Mutating a nanobody against HypA

The target is the bacterial hydrogenase maturation factor HypA: MVGLWCCVHELSIAQSLVESVRAEMSGHADARVARIGLKVGDLSGVQPDALRFSFEIIVRGTELEQAALDIERVPLTCRCAACNTDFPVLDYRTCCPGCGGEAATPVSGGELQLTYLELE

The starting nanobody, numbered sequentially along its chain, is: EVQLQASGGGFVQPGGSLRLSCAASGYTSGIYIMGWFRQAPGKEREFVSAINLDVGGATYYADSVKGRFTISRDNSKNTVYLQMNSLRAEDTATYYCAPNKNRFGSYRPSAYDYWGQGTQVTVSS

This is the structural model for those sequences.
């Protein structure tokens, strides 16, 4: 059941991606999308491999069938509230390695963004 | 069904600061991104900033505002803020907030369905 739920989740995400690409292609009807650039953060809730698989299924037989996904993983990085130092989050602890402060906010890792289209 | 209230505009000298608010009320399920756009007289709406409402809260900025503007949110109030520092004359515009139901961020105004009323920001010496 968990595995089936995961597949359905990423299919919905892949459909949203297709909709976004098609919206960006408005006015470019005679161009073909060769590559789709994405940023996918560690906290986005989206697994890149599952998204790629779901995308390939959804676009089969469509104008996007030959489009390649270029997925950039974005790691979780936090900023210390006390000293403003940015640090990568390891082992789910957010203690600032520079000052030991316990209050921190994410500055990266939540991304789910269409960053570019390469047309041909 | 979604009601958006943009506020916080005003008159400010160059180099000054303003904080805009966008409060959402009504049915907000299925909204993944809140975006800020601006429109100067005689120009088209242009992207300013956006924030994901999902976990992680990723933020996006137009190049013209990076380093000067900061977008943030208060989940308990369904409110998004735009802190605008080091304001310049070219920042003068009506500022609008808008929801986006697509999880993938978009800089295009056409990707946003409902805009609400804007708030005027005027930067002049």
């Amino acid at each position: 059941m968990v595995g089936l739920w995961c597949c359905v989740h990423e299919l919905s995400i892949a459909q949203s991606l297709v909709e976004s690409v098609r919206a960006e292609m408005s006015g470019h009807a005679d161009a073909r999308v060769a590559r789709i650039g994405l940023k996918v953060g560690d906290l986005s809730g989206v697994q890149p491999d599952a998204l790629r698989f779901s995308f390939e299924i959804i676009v089969r037989g469509t104008e996007l069938e030959q489009a390649a996904l270029d997925i950039e993983r974005v790691p979780l990085t936090c900023r210390c509230a006390a000293c403003n130092t940015d640090f990568p989050v390891l082992d789910y602890r957010t203690c600032c390695p520079g000052c030991g402060g316990e209050a921190a906010t994410p500055v990266s890792g939540g991304e789910l963004q269409l960053t570019y289209l390469e047309l041909e | 069904e979604v009601q958006l209230q943009a506020s916080g505009g005003g008159f400010v000298q160059p180099g000054g600061s303003l904080r805009l608010s966008c409060a959402a009320s009504g049915y907000t399920s299925g909204i993944y991104i809140m975006g800020w756009f601006r429109q100067a007289p005689g120009k088209e709406r242009e992207f300013v900033s956006a924030i994901n409402l999902d976990v992680g809260g990723a933020t996006y900025y137009a190049d013209s505002v990076k380093g000067r503007f900061t977008i943030s949110r208060d989940n308990s109030k369904n409110t998004v803020y735009l802190q605008m520092n080091s304001l310049r004359a070219e920042d003068t515009a009506t500022y609008y907030c808008a929801p986006n139901k697509n999880r993938f961020g978009s800089y295009r105004p056409s990707a946003y369905d409902y805009w609400g009323q804007g708030t005027q920001v005027t930067v002049s010496s």

Every structure and every effect on binding described here is computed rather than measured.

Variant 1. The nanobody's CDR3 takes two mutations, R to V at position 103 and G to M at position 105. The calculation favors the pair. R103 lies against the target's I13, whereas V103 rests on its L112. G105 only grazes the target strand from L112 to L114, but M105 forms backbone-to-backbone hydrogen bonds with L112 and L114 and leans on Q113. Valine and methionine both suit an extended backbone better than glycine does, which may help the loop pair with that strand, though neither mutation is tested alone here. This variant becomes the template.

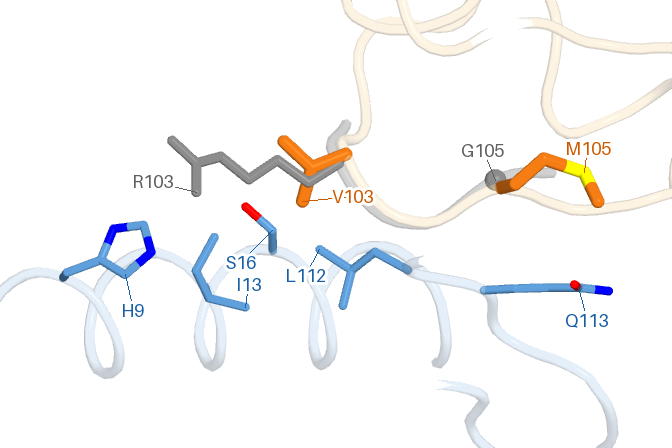
R to V at position 103 and G to M at position 105 near the target's I13, L112 and Q113, with old side chains gray, new ones orange and target residues blue. Throughout, dashed lines are the polar contacts of just the one model drawn; the description keeps to bonds found in a majority of the models.

Variant 2. R to Y at position 108, also in CDR3, is strongly disfavored. In the template, R108 forms a salt bridge with E24 on a target helix. With tyrosine there, the complex cannot be modelled reliably, so there are no new contacts to compare. Losing the positive charge opposite a glutamate is a plausible cause. The template keeps R108.

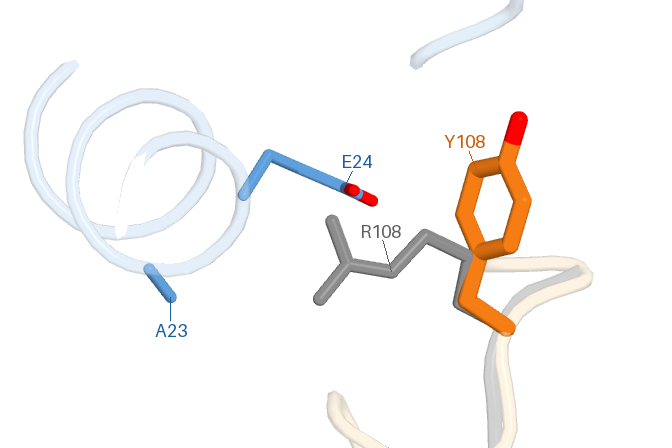
R to Y at position 108 near the target's A23 and E24, with the variant overlaid on the template's pose.

Variant 3. N to R at position 102 and F to W at position 104, both in CDR3, are together favored by the calculation. N102 hydrogen bonds to the backbone of the target's S16, while the longer R102 lies along E19 and S20, and the nanobody's V103 gains a backbone hydrogen bond to S16. F104 already sits between helix and strand, among the target's I13, S16, L17, L38, L112 and Q113. W104 keeps those neighbors, reaches V40 and L51, and hydrogen bonds to the I13 backbone. The larger ring probably fills this mostly hydrophobic pocket better, and it brings an NH donor that phenylalanine lacks. Both mutations are carried forward.

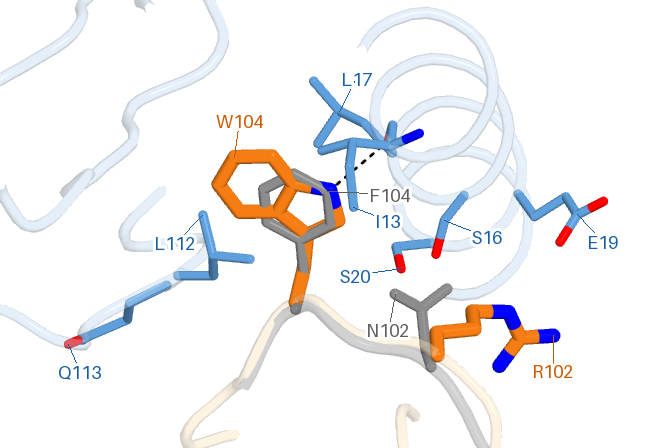
N to R at position 102 and F to W at position 104, with the target's I13, S16, L17, E19, S20 and L112.

Variant 4. The mutation is W to Y at position 104, and the calculation strongly disfavors it. No trustworthy pose emerges. Tyrosine is aromatic too, but it is smaller, lacks the indole NH and would presumably bring a hydroxyl into the pocket lined by the target's leucines. W104 stays.

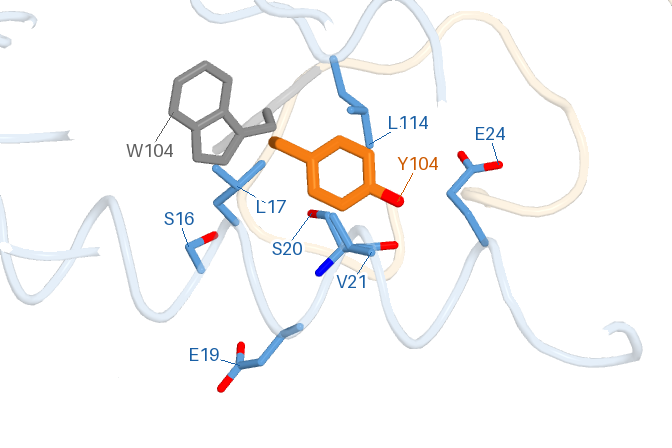
W to Y at position 104 near the target's S16, L17, S20 and L114, with the variant overlaid on the template's pose.

Variant 5. Y to D at position 107 in CDR3 comes out favored. Both side chains merely brush the target's Q113, so the contacts do not explain the gain. The template now carries D107.

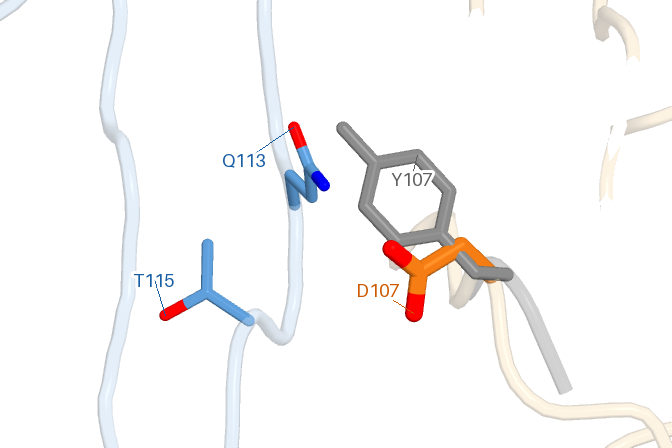
Y to D at position 107, with the target's Q113 and T115.

Variant 6. This one combines A to G at position 58 in CDR2 with R to Y at position 102, and it is heavily disfavored. Without its methyl group, position 58 nearly loses touch with G110 in a target loop. Y102 still covers the target's E19 and S20 and adds A23, but it lacks the hydrogen bond to S20 that R102 makes in the template, as well as a positive charge near E19. Either mutation could be responsible, and neither is kept.

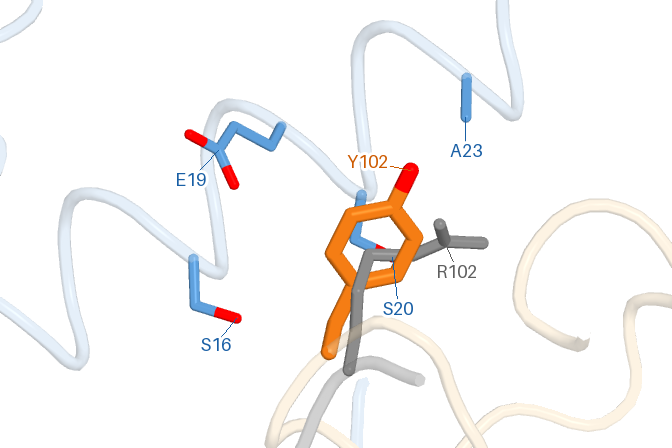
R to Y at position 102 beside the target's S16, E19, S20 and A23.

Variant 7. R to N at position 102 restores the starting residue, a change the calculation disfavors by a wide margin. N102 still hydrogen bonds to the target's S20 but no longer lies along the helix at E19. The rest of the interface rearranges too. The nanobody's W104 gains a backbone hydrogen bond to L114 and M105 meets S20 and E24, while the V103 bond to S16, the M105 bond to L112 and the contact of framework Y60 with Q113 disappear. A hydrogen bond to S20 is evidently not enough, and arginine's length and charge may help hold the loop in place. R102 remains.

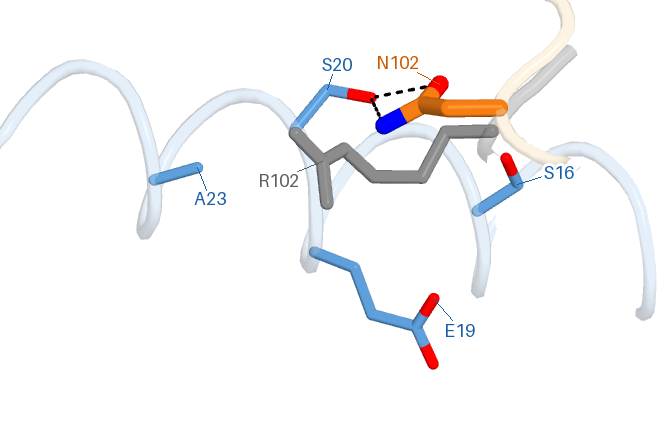
R to N at position 102 beside the target's S16, E19, S20 and A23.

Variant 8. S to V at position 110 in CDR3 is strongly disfavored. The serine only skims the target's A23 and E24, yet the valine variant has no dependable pose. So light a contact explains little, although a branched side chain might crowd the loop or alter its shape. The template is unchanged.

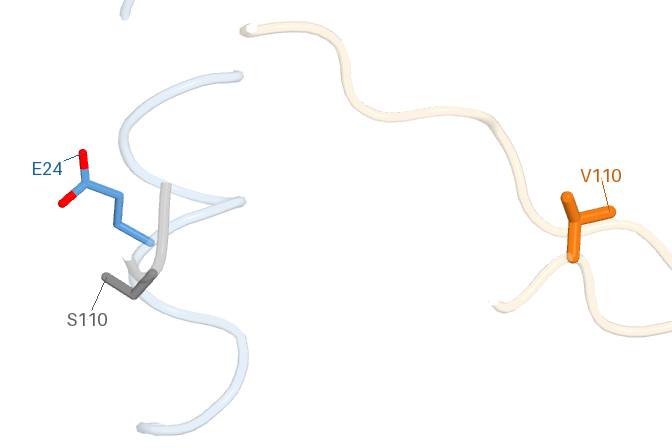
S to V at position 110 near the target's E24, with the variant overlaid on the template's pose.

Variant 9. Two CDR3 mutations come together, S to A at position 106 and S to A at position 110. The calculation heavily disfavors the result. S106 hydrogen bonds to the target's E24, which alanine cannot do with its side chain, and neither alanine keeps a stable contact. The nanobody's R102 also leaves E19 and S20, and V103 loses its bond to S16. New hydrogen bonds from W104 to S16 and L114, and an M105 contact with S20, do not compensate. The hydroxyls may help position the loop, though their separate roles are unresolved. Both serines stay.

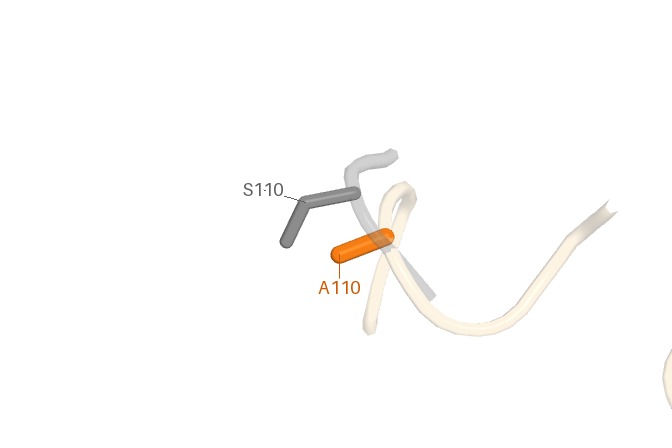
S to A at position 110, with the previous nanobody overlaid on the new pose and no target residue near enough to draw.

Variant 10. W to F at position 104 with G replacing M at position 105 returns both to their starting residues, and is strongly disfavored. The model finds no convincing placement. The pair shrinks the pocket side chain and loosens the backbone that pairs with the target's L112 and L114, and either could contribute. The template keeps W104 and M105.

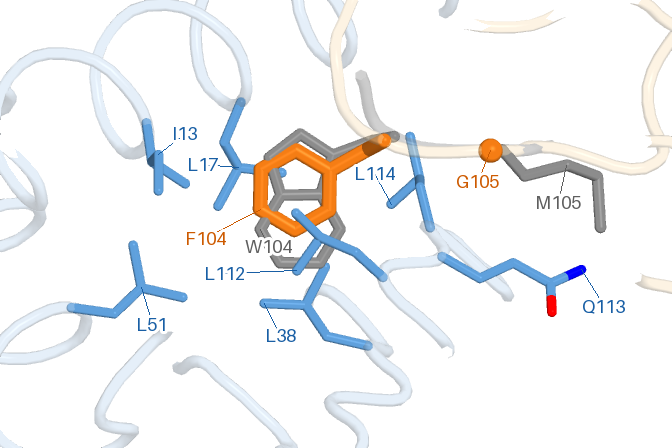
W to F at position 104 and M to G at position 105, with the target's I13, L17, L38, L51 and L112 to L114.

Variant 11. Y to K at position 32 in CDR1 is favored by the calculation. Neither residue makes a lasting contact with the target, so the interface offers no explanation. This variant is the new template.

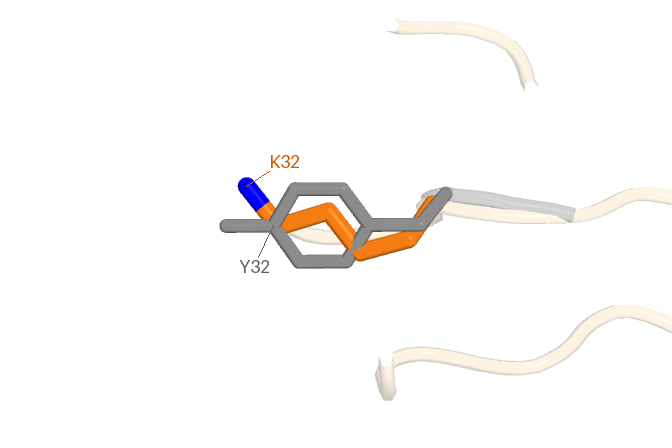
Y to K at position 32, where no target residue is near enough to draw.

Variant 12. On its own, M to G at position 105 is strongly disfavored. G105 keeps the backbone hydrogen bonds to the target's L112 and L114, but the side-chain contact with Q113 goes. Further along the loop, the nanobody's S106 and A111 both let go of the target's E24. Methionine therefore seems to matter through packing and by steadying the loop, beyond the strand pairing itself. M105 is retained.

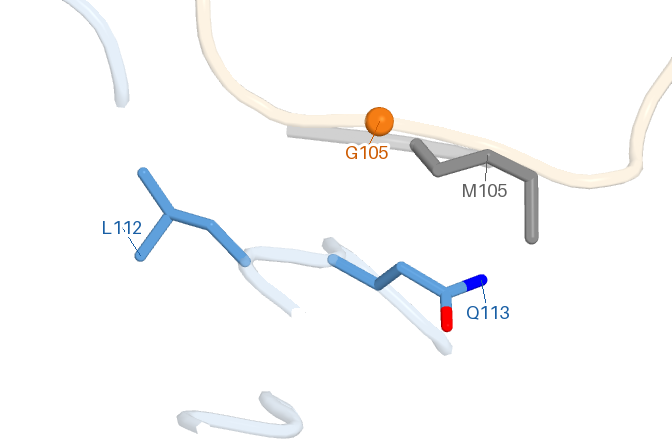
M to G at position 105 beside the target's L112 and Q113.

Variant 13. R to N at position 102 is paired with W to F at position 104, and the calculation disfavors this by a large margin. The pose moves, leaving N102 scarcely in contact with the target's S20. F104 occupies the pocket and gains a backbone bond to L114, but misses V40, L51 and the hydrogen bond to I13. The nanobody's V103 loses its bond to S16, and M105 trades its L112 bond and Q113 contact for a contact with S20. Since N102 alone is already very costly in variant 7, phenylalanine's share is unknown. Neither mutation is adopted.

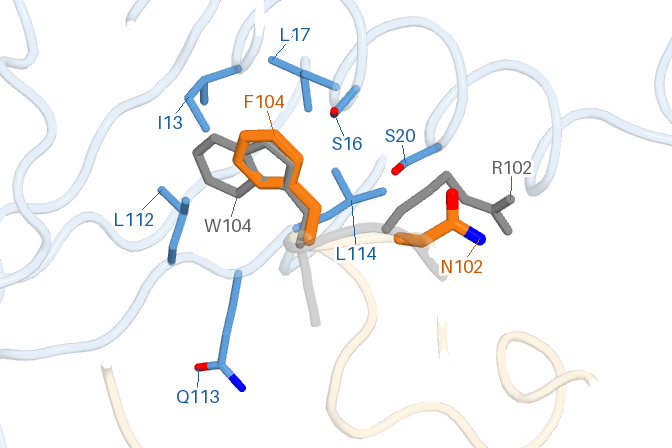
R to N at position 102 and W to F at position 104, with the target's I13, S16, L17, S20 and L112 to L114.

Variant 14. The calculation disfavors W to L at position 104. L104 touches the target's S16, L17, L112 and Q113 but falls short of I13, L38, V40 and L51, and the hydrogen bond to I13 is gone. At the target's E24, a hydrogen bond from the nanobody's S110 replaces the contacts from S106 and A111. Leucine matches the pocket's greasy character but appears too small to fill it. W104 stays in the template.

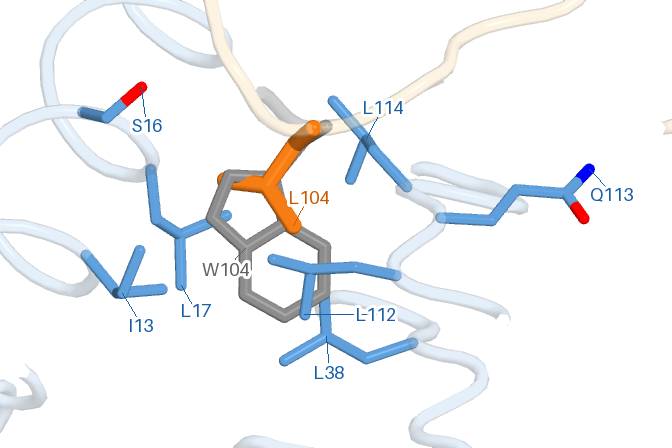
W to L at position 104 among the target's I13, S16, L17, L38 and L112 to L114.

Variant 15. R to Y at position 108 and A to G at position 111, both in CDR3, are disfavored as a pair. In this template, R108 bridges helix and strand, with a salt bridge to the target's E24 and hydrogen bonds to the backbone of L114 and T115. Y108 simply rests on E24. G111 gives up most of alanine's contact with that glutamate, while the nanobody's S110 gains a hydrogen bond to it. The penalty is milder than in variant 2, but the template differs too, so glycine cannot be credited. Neither mutation is kept.

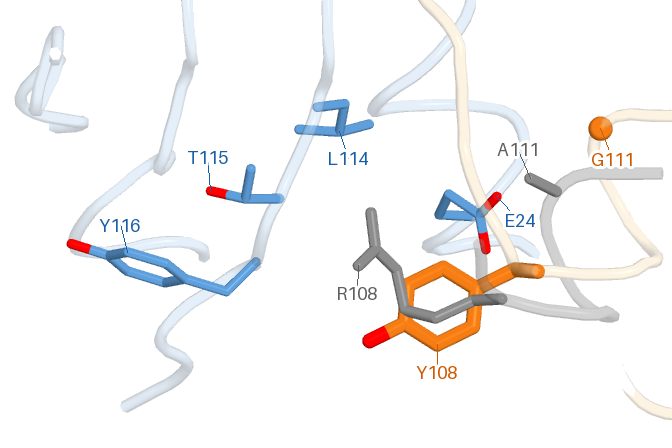
R to Y at position 108 and A to G at position 111, with the target's E24, L114, T115 and Y116.

The best design overall is variant 11, which carries K32, R102, V103, W104, M105 and D107. The calculation strongly favors it over the starting nanobody and models its interface with confidence. Its sequence is: EVQLQASGGGFVQPGGSLRLSCAASGYTSGIKIMGWFRQAPGKEREFVSAINLDVGGATYYADSVKGRFTISRDNSKNTVYLQMNSLRAEDTATYYCAPNKRVWMSDRPSAYDYWGQGTQVTVSS

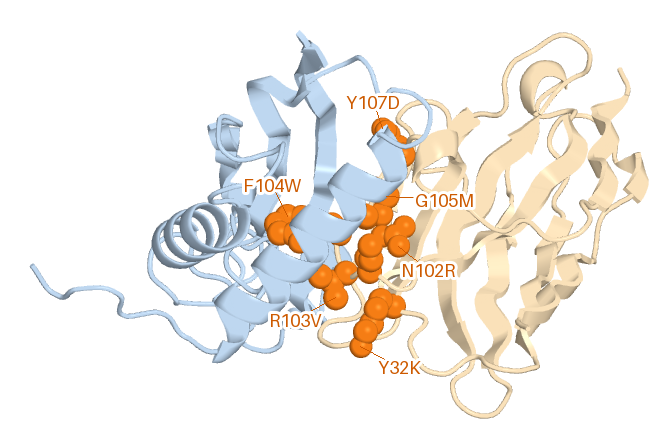
The whole final complex, with the target pale blue, the nanobody pale orange and the side chains that differ from the start shown as orange spheres.

For HypA, the predictions favor a CDR3 that fills the pocket between helix and strand and holds on to both sides. Position 104 does best with tryptophan, large enough to reach the target's V40 and L51 and able to hydrogen bond to I13. On the strand side, M105 pairs with the target's L112 and L114 and covers Q113, supported by V103 and by the nanobody's Y60 and A58. On the helix side, the predictions favor long, positive side chains at 102 and 108, facing the target's E19 and E24, with a serine hydroxyl at 106 and a small alanine at 111 also meeting E24. K32 and D107 are favored for reasons the contacts do not reveal. The changes they argue against are a smaller residue at 104, glycine at 105, replacing either arginine with the neutral residues tried, valine at 110, and removing the hydroxyls at 106 and 110 together.